A nanobody against a DUF2283 domain-containing protein

The target is a DUF2283 domain-containing protein, possibly just one domain of it, with this sequence: MFIIRDVDYDDSYLVVDLALTGIEFKFVDGPEEDDELTVILNNKQLQRVVDVLEGRTTKSIGNYIPLPQISEREELDVCNLRSFEQHMLTLERAALGITFTPADKDLLVSFINHYLGR

The starting design is a 124-residue nanobody: QVQLVESGGSLVQPGGSLRLSCAASGRTRRLRLMGWFRQAPGKEREFVAAIRVRDGGTNYADSAKGRFTLSRDNTKNTVYLQMNSLKPDDTAVYYCAAAASYRSLESPEDYNYWGQGTQVTVSS

Structure prediction before any mutation:
């Protein structure tokens, strides 16, 4: 388990932990916003996250991962903002997310790759 | 849980100028796109301009280039559309739109949140 803190909001963070099958991502805006949502990503979704964060997709923005386990319309948006040396994960419909540094991106990628056996 | 409120729509003469504003409130931490669409009677809603919140990059429809300027107040969740050299063809209801992720800038289906609209009329 580890925590990624948002670069802009001190009380926004992502908790990343192993689940029974997959990796649990808990997005938190608190305590004044008092909003959170947890999603468990499977191996296919996790590989897509890593591919985007490591720049193996044709676009740096607009990479969506469907999350049907949440709802038919929920998607995880994964972005690299090169001009700011920042990365983003956003639950589009829930309007929850995290903006984070390359150092935290490297930690997240390492955690996912270890889980995937890479 | 984002509310958008437009203001500034008015009647103006051809060649005139007008400034629209759109204020966002609610869960605004993850807003990534803010923009303007317009709809004339009997027409489909069309893209006018959009700004990416983080990096400030802007895109304009061809009909708006050179005449309209979209800007954002860095201290507020507010965008402004400065419209110059207005023509009768610019007459429409102008809608503010926003999305919590980066999507296609020009498709209204990709925006999650919409204002109620503000009427702009260009007539002598």
């Amino acid at each position: 388990m580890f925590i990624i803190r948002d670069v802009d909001y001190d009380d926004s963070y992502l908790v990343v932990d192993l689940a029974l099958t997959g990796i649990e991502f808990k997005f938190v805006d608190g305590p004044e916003e008092d909003d959170e949502l947890t999603v468990i990503l499977n191996n296919k979704q996790l590989q897509r996250v890593v591919d985007v964060l490591e720049g193996r997709t044709t676009k740096s923005i607009g990479n969506y991962i469907p999350l049907p386990q949440i709802s038919e319309r929920e998607e995880l948006d994964v972005c690299n903002l090169r001009s700011f040396e920042q990365h983003m994960l956003t639950l589009e419909r829930a309007a929850l997310g995290i903006t984070f540094t390359p150092a935290d991106k490297d930690l997240l990628v390492s955690f996912i790759n270890h889980y995937l056996g890479r | 849980q984002v509310q958008l409120v437009e203001s500034g729509g008015s009647l103006v003469q051809p060649g005139g100028s007008l400034r629209l504003s759109c204020a966002a409130s609610g869960r605004t931490r993850r807003l990534r796109l803010m923009g303007w669409f317009r709809q004339a009677p009997g027409k489909e809603r069309e893209f006018v301009a959009a700004i990416r919140v983080r990096d400030g990059g802007t895109n304009y429809a061809d009909s708006a280039k050179g005449r309209f300027t979209l800007s954002r107040d860095n201290t507020k969740n507010t965008v402004y559309l400065q419209m110059n050299s207005l023509k009768p063809d610019d007459t429409a209801v102008y809608y503010c739109a926003a999305a919590a992720s980066y999507r296609s800038l020009e498709s209204p289906e990709d925006y999650n949140y919409w204002g109620q609209g503000t009427q702009v009329t260009v007539s002598s």

All structures and effects on binding here are computational calls, not measurements. Residues are numbered sequentially along each chain, not by an antibody scheme.

The binder's CDR1 sets R27, R29 and R30 against an acidic patch formed by target D6, D11, D29, E33 and D35, while binder R32 rests on target M88. In CDR2, R54 pairs with target D8 and lies over target L81 and F84. CDR3 runs along target Y64, E75, D77 and E92, with its Y102 against target I61, C79 and M88. All swaps are in the binder.

Mutant 1. R27→K changes a CDR1 arginine that forms a salt bridge with target D35. The swap is predicted to enhance binding. Lysine keeps the bridge and also touches target L96, while binder R30 gains a hydrogen bond to target T99. The slimmer side chain may fit better while supplying the same charge. This becomes the best design so far.

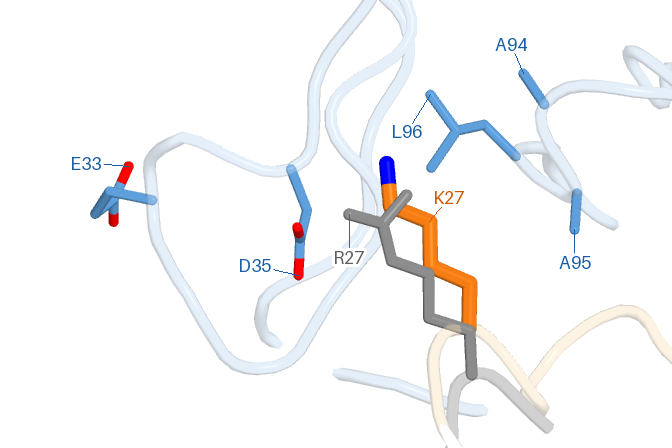
R27→K near target D35 and L96, with the old side chain gray, the new one orange and target residues blue. In every panel, a dashed line is a polar contact in that particular model; the discussion ignores those that don't recur across predictions.

Mutant 2. R30→Q and Y102→F come together. R30 bridges target D6 and D29, lies along target T90 and A95 to G97, and hydrogen-bonds to target G97 and T99. Y102 contacts target I61 and M88. The mutant is modeled to bind far more loosely and is dropped. It cannot be placed reliably on the target. Losing R30's charge is a plausible cause, but neither swap is isolated.

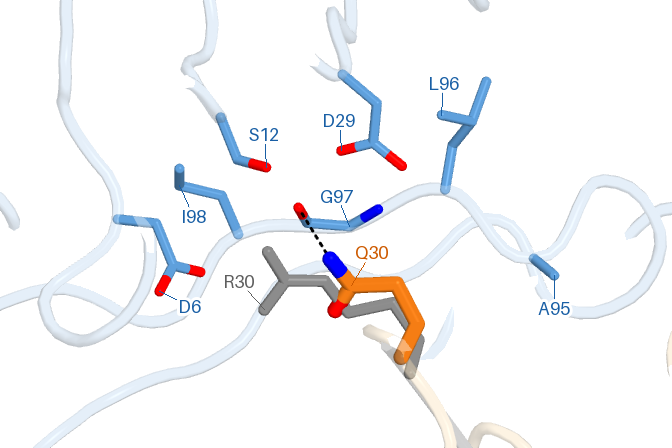
R30→Q with target D6, D29 and A95 to I98.

Mutant 3. R29→H replaces an arginine that rests on target Y9, bridges target D11 and hydrogen-bonds to target S12. The prediction is much worse binding, so R29 stays. Histidine keeps the Y9 and S12 contacts and hydrogen-bonds to target D29, but the D11 bridge goes, as does binder R30's bridge to target D6. A short, mostly neutral ring probably serves this acidic patch poorly.

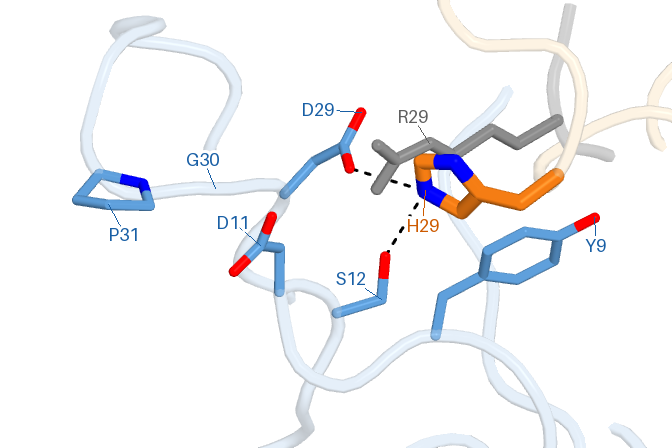
R29→H with target Y9, D11, S12 and D29.

Mutant 4. R32→I, Y102→F and N112→D alter two residues touching target M88 and one that grazes target E92 and R93. Together they seem to hurt predicted binding badly, and none is kept. Both M88 contacts fade, and position 102 loses its backbone hydrogen bond to target D77. D112 pairs with target R93 but brings negative charge close to target E92. Any of these could contribute.

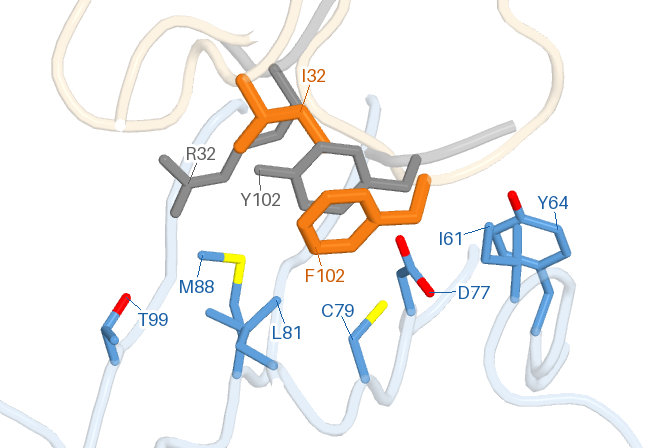
Y102→F and R32→I with target I61, Y64, D77 and M88.

Mutant 5. R30→N alone changes the arginine that bridges target D6 and D29. In the model it severely compromises binding and is set aside. Asparagine still hydrogen-bonds to D29 and the target backbone at A95 and G97, but both salt bridges vanish. Polarity alone apparently cannot replace arginine's charge and reach.

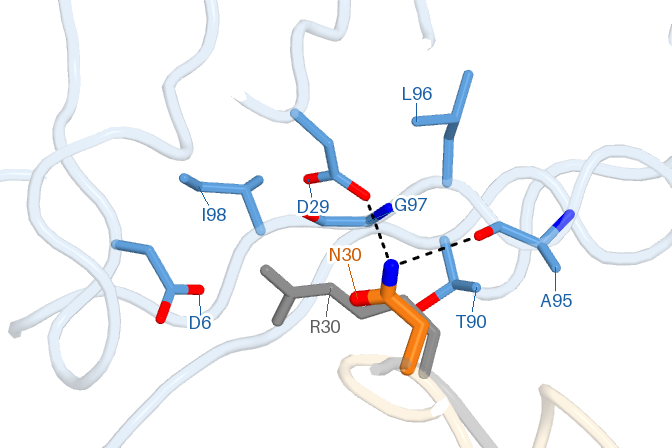
R30→N with target D6, D29, A95 and G97.

Mutant 6. R30→G, R32→K and S101→L change the arginine in the acidic patch, the one on target M88, and a serine hydrogen-bonded to target E92. Predicted affinity sinks far below the best design so far, and the swaps are discarded. No dependable bound structure emerges. Removing R30's side chain could be enough, though the other swaps may add to the loss.

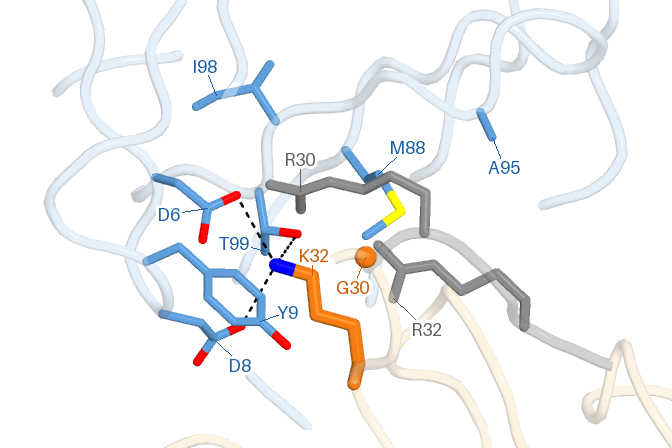
R30→G and R32→K with target D6, M88, A95 and T99.

Mutant 7. R30→P and Y102→N replace the partner of target D6 and D29 and the ring against target I61 and M88. The pair is predicted to impair binding severely and is not kept. Its position on the target is uncertain. Proline removes the charge and constrains the loop, while asparagine gives up aromatic surface, so either could be responsible.

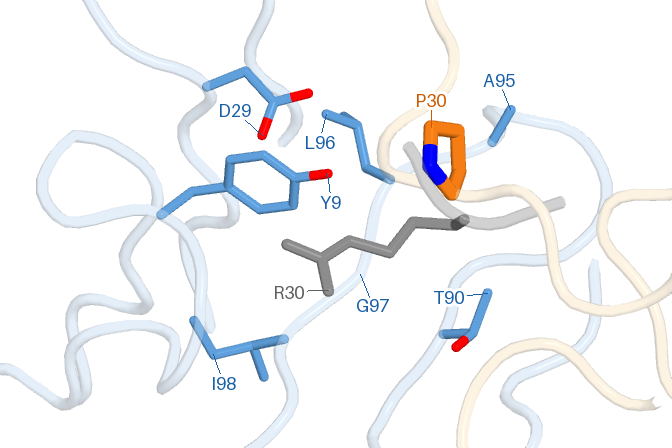
R30→P with target D29, T90 and A95 to I98.

Mutant 8. S101→L alone replaces the CDR3 serine that touches target D77 and hydrogen-bonds to target E92. The mutant is expected to bind more loosely, so serine stays. Leucine adds contact with target Y64 and T90 but loses the hydrogen bond, and binder A100 comes away from target E92 and A95. A bulky nonpolar group probably sits badly between acids and displaces its neighbor.

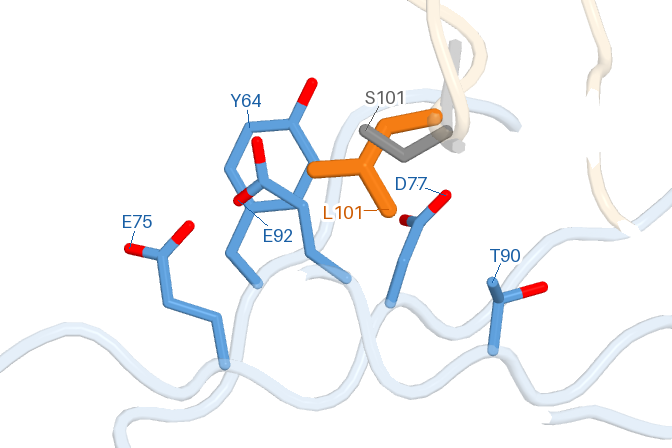
S101→L with target Y64, D77, T90 and E92.

Mutant 9. R29→N changes the arginine that meets target Y9, D11 and S12. Much worse binding is predicted, and the swap is dropped. The model finds no trustworthy placement. As with histidine, the likely shortfall is length and positive charge.

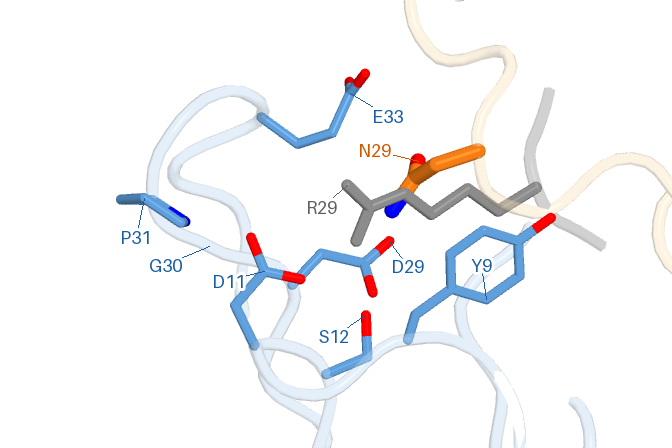
R29→N with target Y9, D11, S12 and D29.

Mutant 10. R30→L puts a nonpolar side chain where arginine bridges target D6 and D29 and lies along target A95 to G97. It seems to hurt modeled binding greatly, so R30 stays. No reliable complex is predicted. Taken with the asparagine result, this suggests that neither nonpolar contact nor neutral hydrogen bonding is enough here.

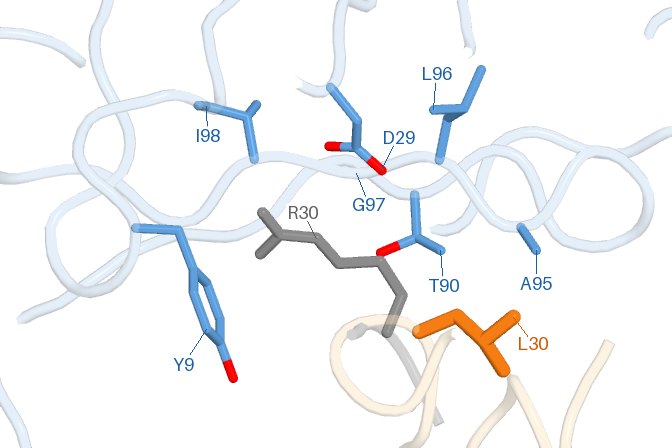
R30→L with target D29, A95, L96 and G97.

Mutant 11. R32→Y and Y113→W change the arginine on target M88 and a CDR3 tyrosine hydrogen-bonded to the backbone of target R93. The pair appears to boost predicted binding. Y32 covers target M88 and T90, and W113 trades the hydrogen bond for contact with target R93 and A95. Broader aromatic contact may explain the gain, though the credit cannot be divided. Both swaps join K27 in the best design so far.

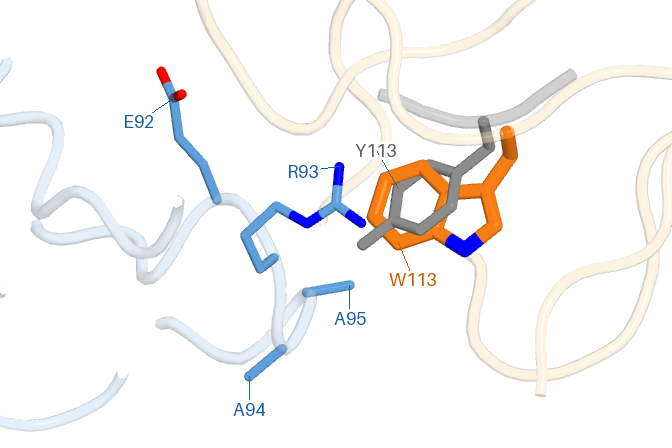
Y113→W with target E92, R93, A94 and A95.

Mutant 12. Y32→S, R54→K and N112→T come together. Y32 lies over target M88 and T90, R54 meets target D8, L81 and Q86, and N112 hydrogen-bonds to target E92 and R93. Predicted affinity rises above the best design so far, and all three are carried forward. S32 only brushes M88, so a ring there seems dispensable. K54 loses the D8 bridge but keeps L81 and Q86 and, like binder D55, now touches target F84. T112 rests against E92 and R93 and hydrogen-bonds to E92. A closer fit around F84 and E92 may outweigh the losses, but no swap is isolated.

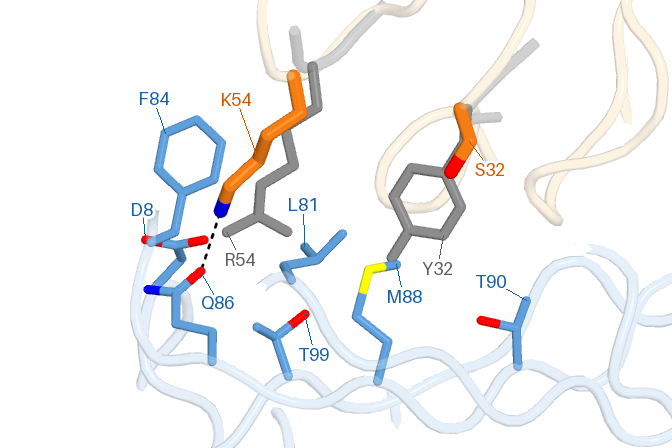
R54→K and Y32→S with target D8, L81, F84, Q86 and M88.

Mutant 13. S101→T, R103→F and T112→K alter two hydrogen-bond partners of target E92 and the arginine bridging target E75. The combination is modeled to impair binding sharply and is discarded. T101 hydrogen-bonds to target D77 instead, F103 only skims target Y64, and K112 hardly reaches E92. CDR3 probably suffers from losing its polar links to both glutamates.

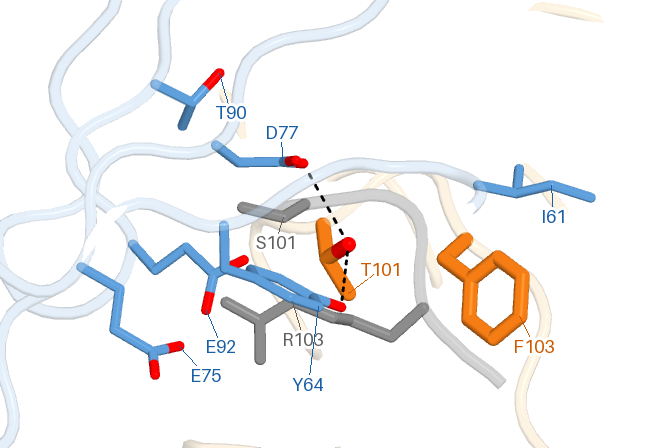
R103→F and S101→T with target Y64, E75, D77 and E92.

Mutant 14. A100→G, Y102→D and R103→K change residues that contact, respectively, target E92, the target's I61, C79 and L81 patch, and target E75. The mutant is predicted to bind more loosely and is not kept. K103 preserves the salt bridge, but D102 leaves the nonpolar patch, G100 keeps only a backbone hydrogen bond, and binder S101 loses its bonds to E92. The lost ring is a plausible cause, though not an isolated one.

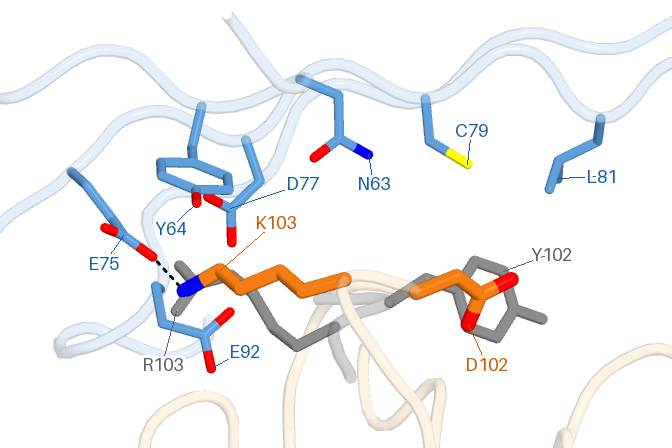
R103→K and Y102→D with target N63, E75, C79 and L81.

Mutant 15. R29→K and A99→I change the arginine now bridging target D11 and D29 and an alanine at the edge of target E92. The computed result is worse binding, so neither stays. K29 keeps the arginine's contacts, while I99 meets E92 and binder A100 loses its close contact there. Crowding in CDR3 is possible, but the contacts do not clearly explain the decline.

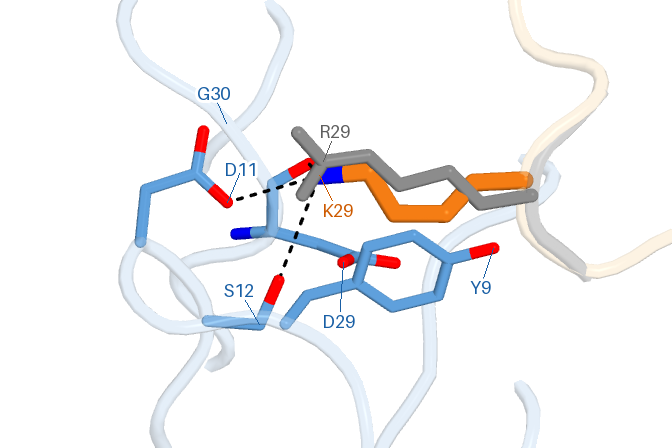
R29→K with target Y9, D11, S12 and D29.

The best design overall is mutant 12, which differs from the start by R27→K, R32→S, R54→K, N112→T and Y113→W. Its interface is modeled with confidence, and it is predicted to bind far better than the starting design.

Its sequence is: QVQLVESGGSLVQPGGSLRLSCAASGKTRRLSLMGWFRQAPGKEREFVAAIRVKDGGTNYADSAKGRFTLSRDNTKNTVYLQMNSLKPDDTAVYYCAAAASYRSLESPEDYTWWGQGTQVTVSS

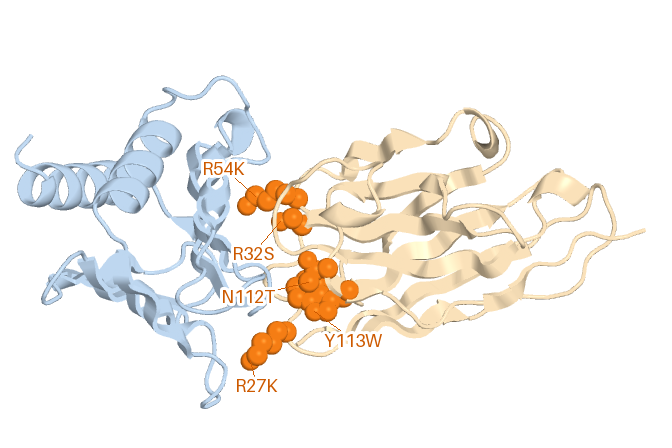
The whole final complex, with the target pale blue, the binder pale orange and side chains that differ from the start as orange spheres.

The predictions favor long, positive CDR1 side chains against this target's acidic patch. The clearest cases are binder R29, facing target D11 and D29, and binder R30, reaching target D6 and D29. Every mutant that removes either charge fares far worse. Lysine is preferred to arginine at binder position 27, beside target D34 and D35.

In CDR3, the predictions favor small residues at binder 100 and 101, with serine's hydroxyl on target E92. With less certainty, since these swaps come in groups, they favor Y102 on target I61, C79 and L81, a positive residue at 103 for target E75, and T112 and W113 along the target's E92 to A95 loop. Binder K54 suits target L81, F84 and Q86, and position 32 can be small. Avoid short or neutral residues at 29 and 30 and nonpolar bulk at 101, and be wary of an acid at 102 or either charge at 112.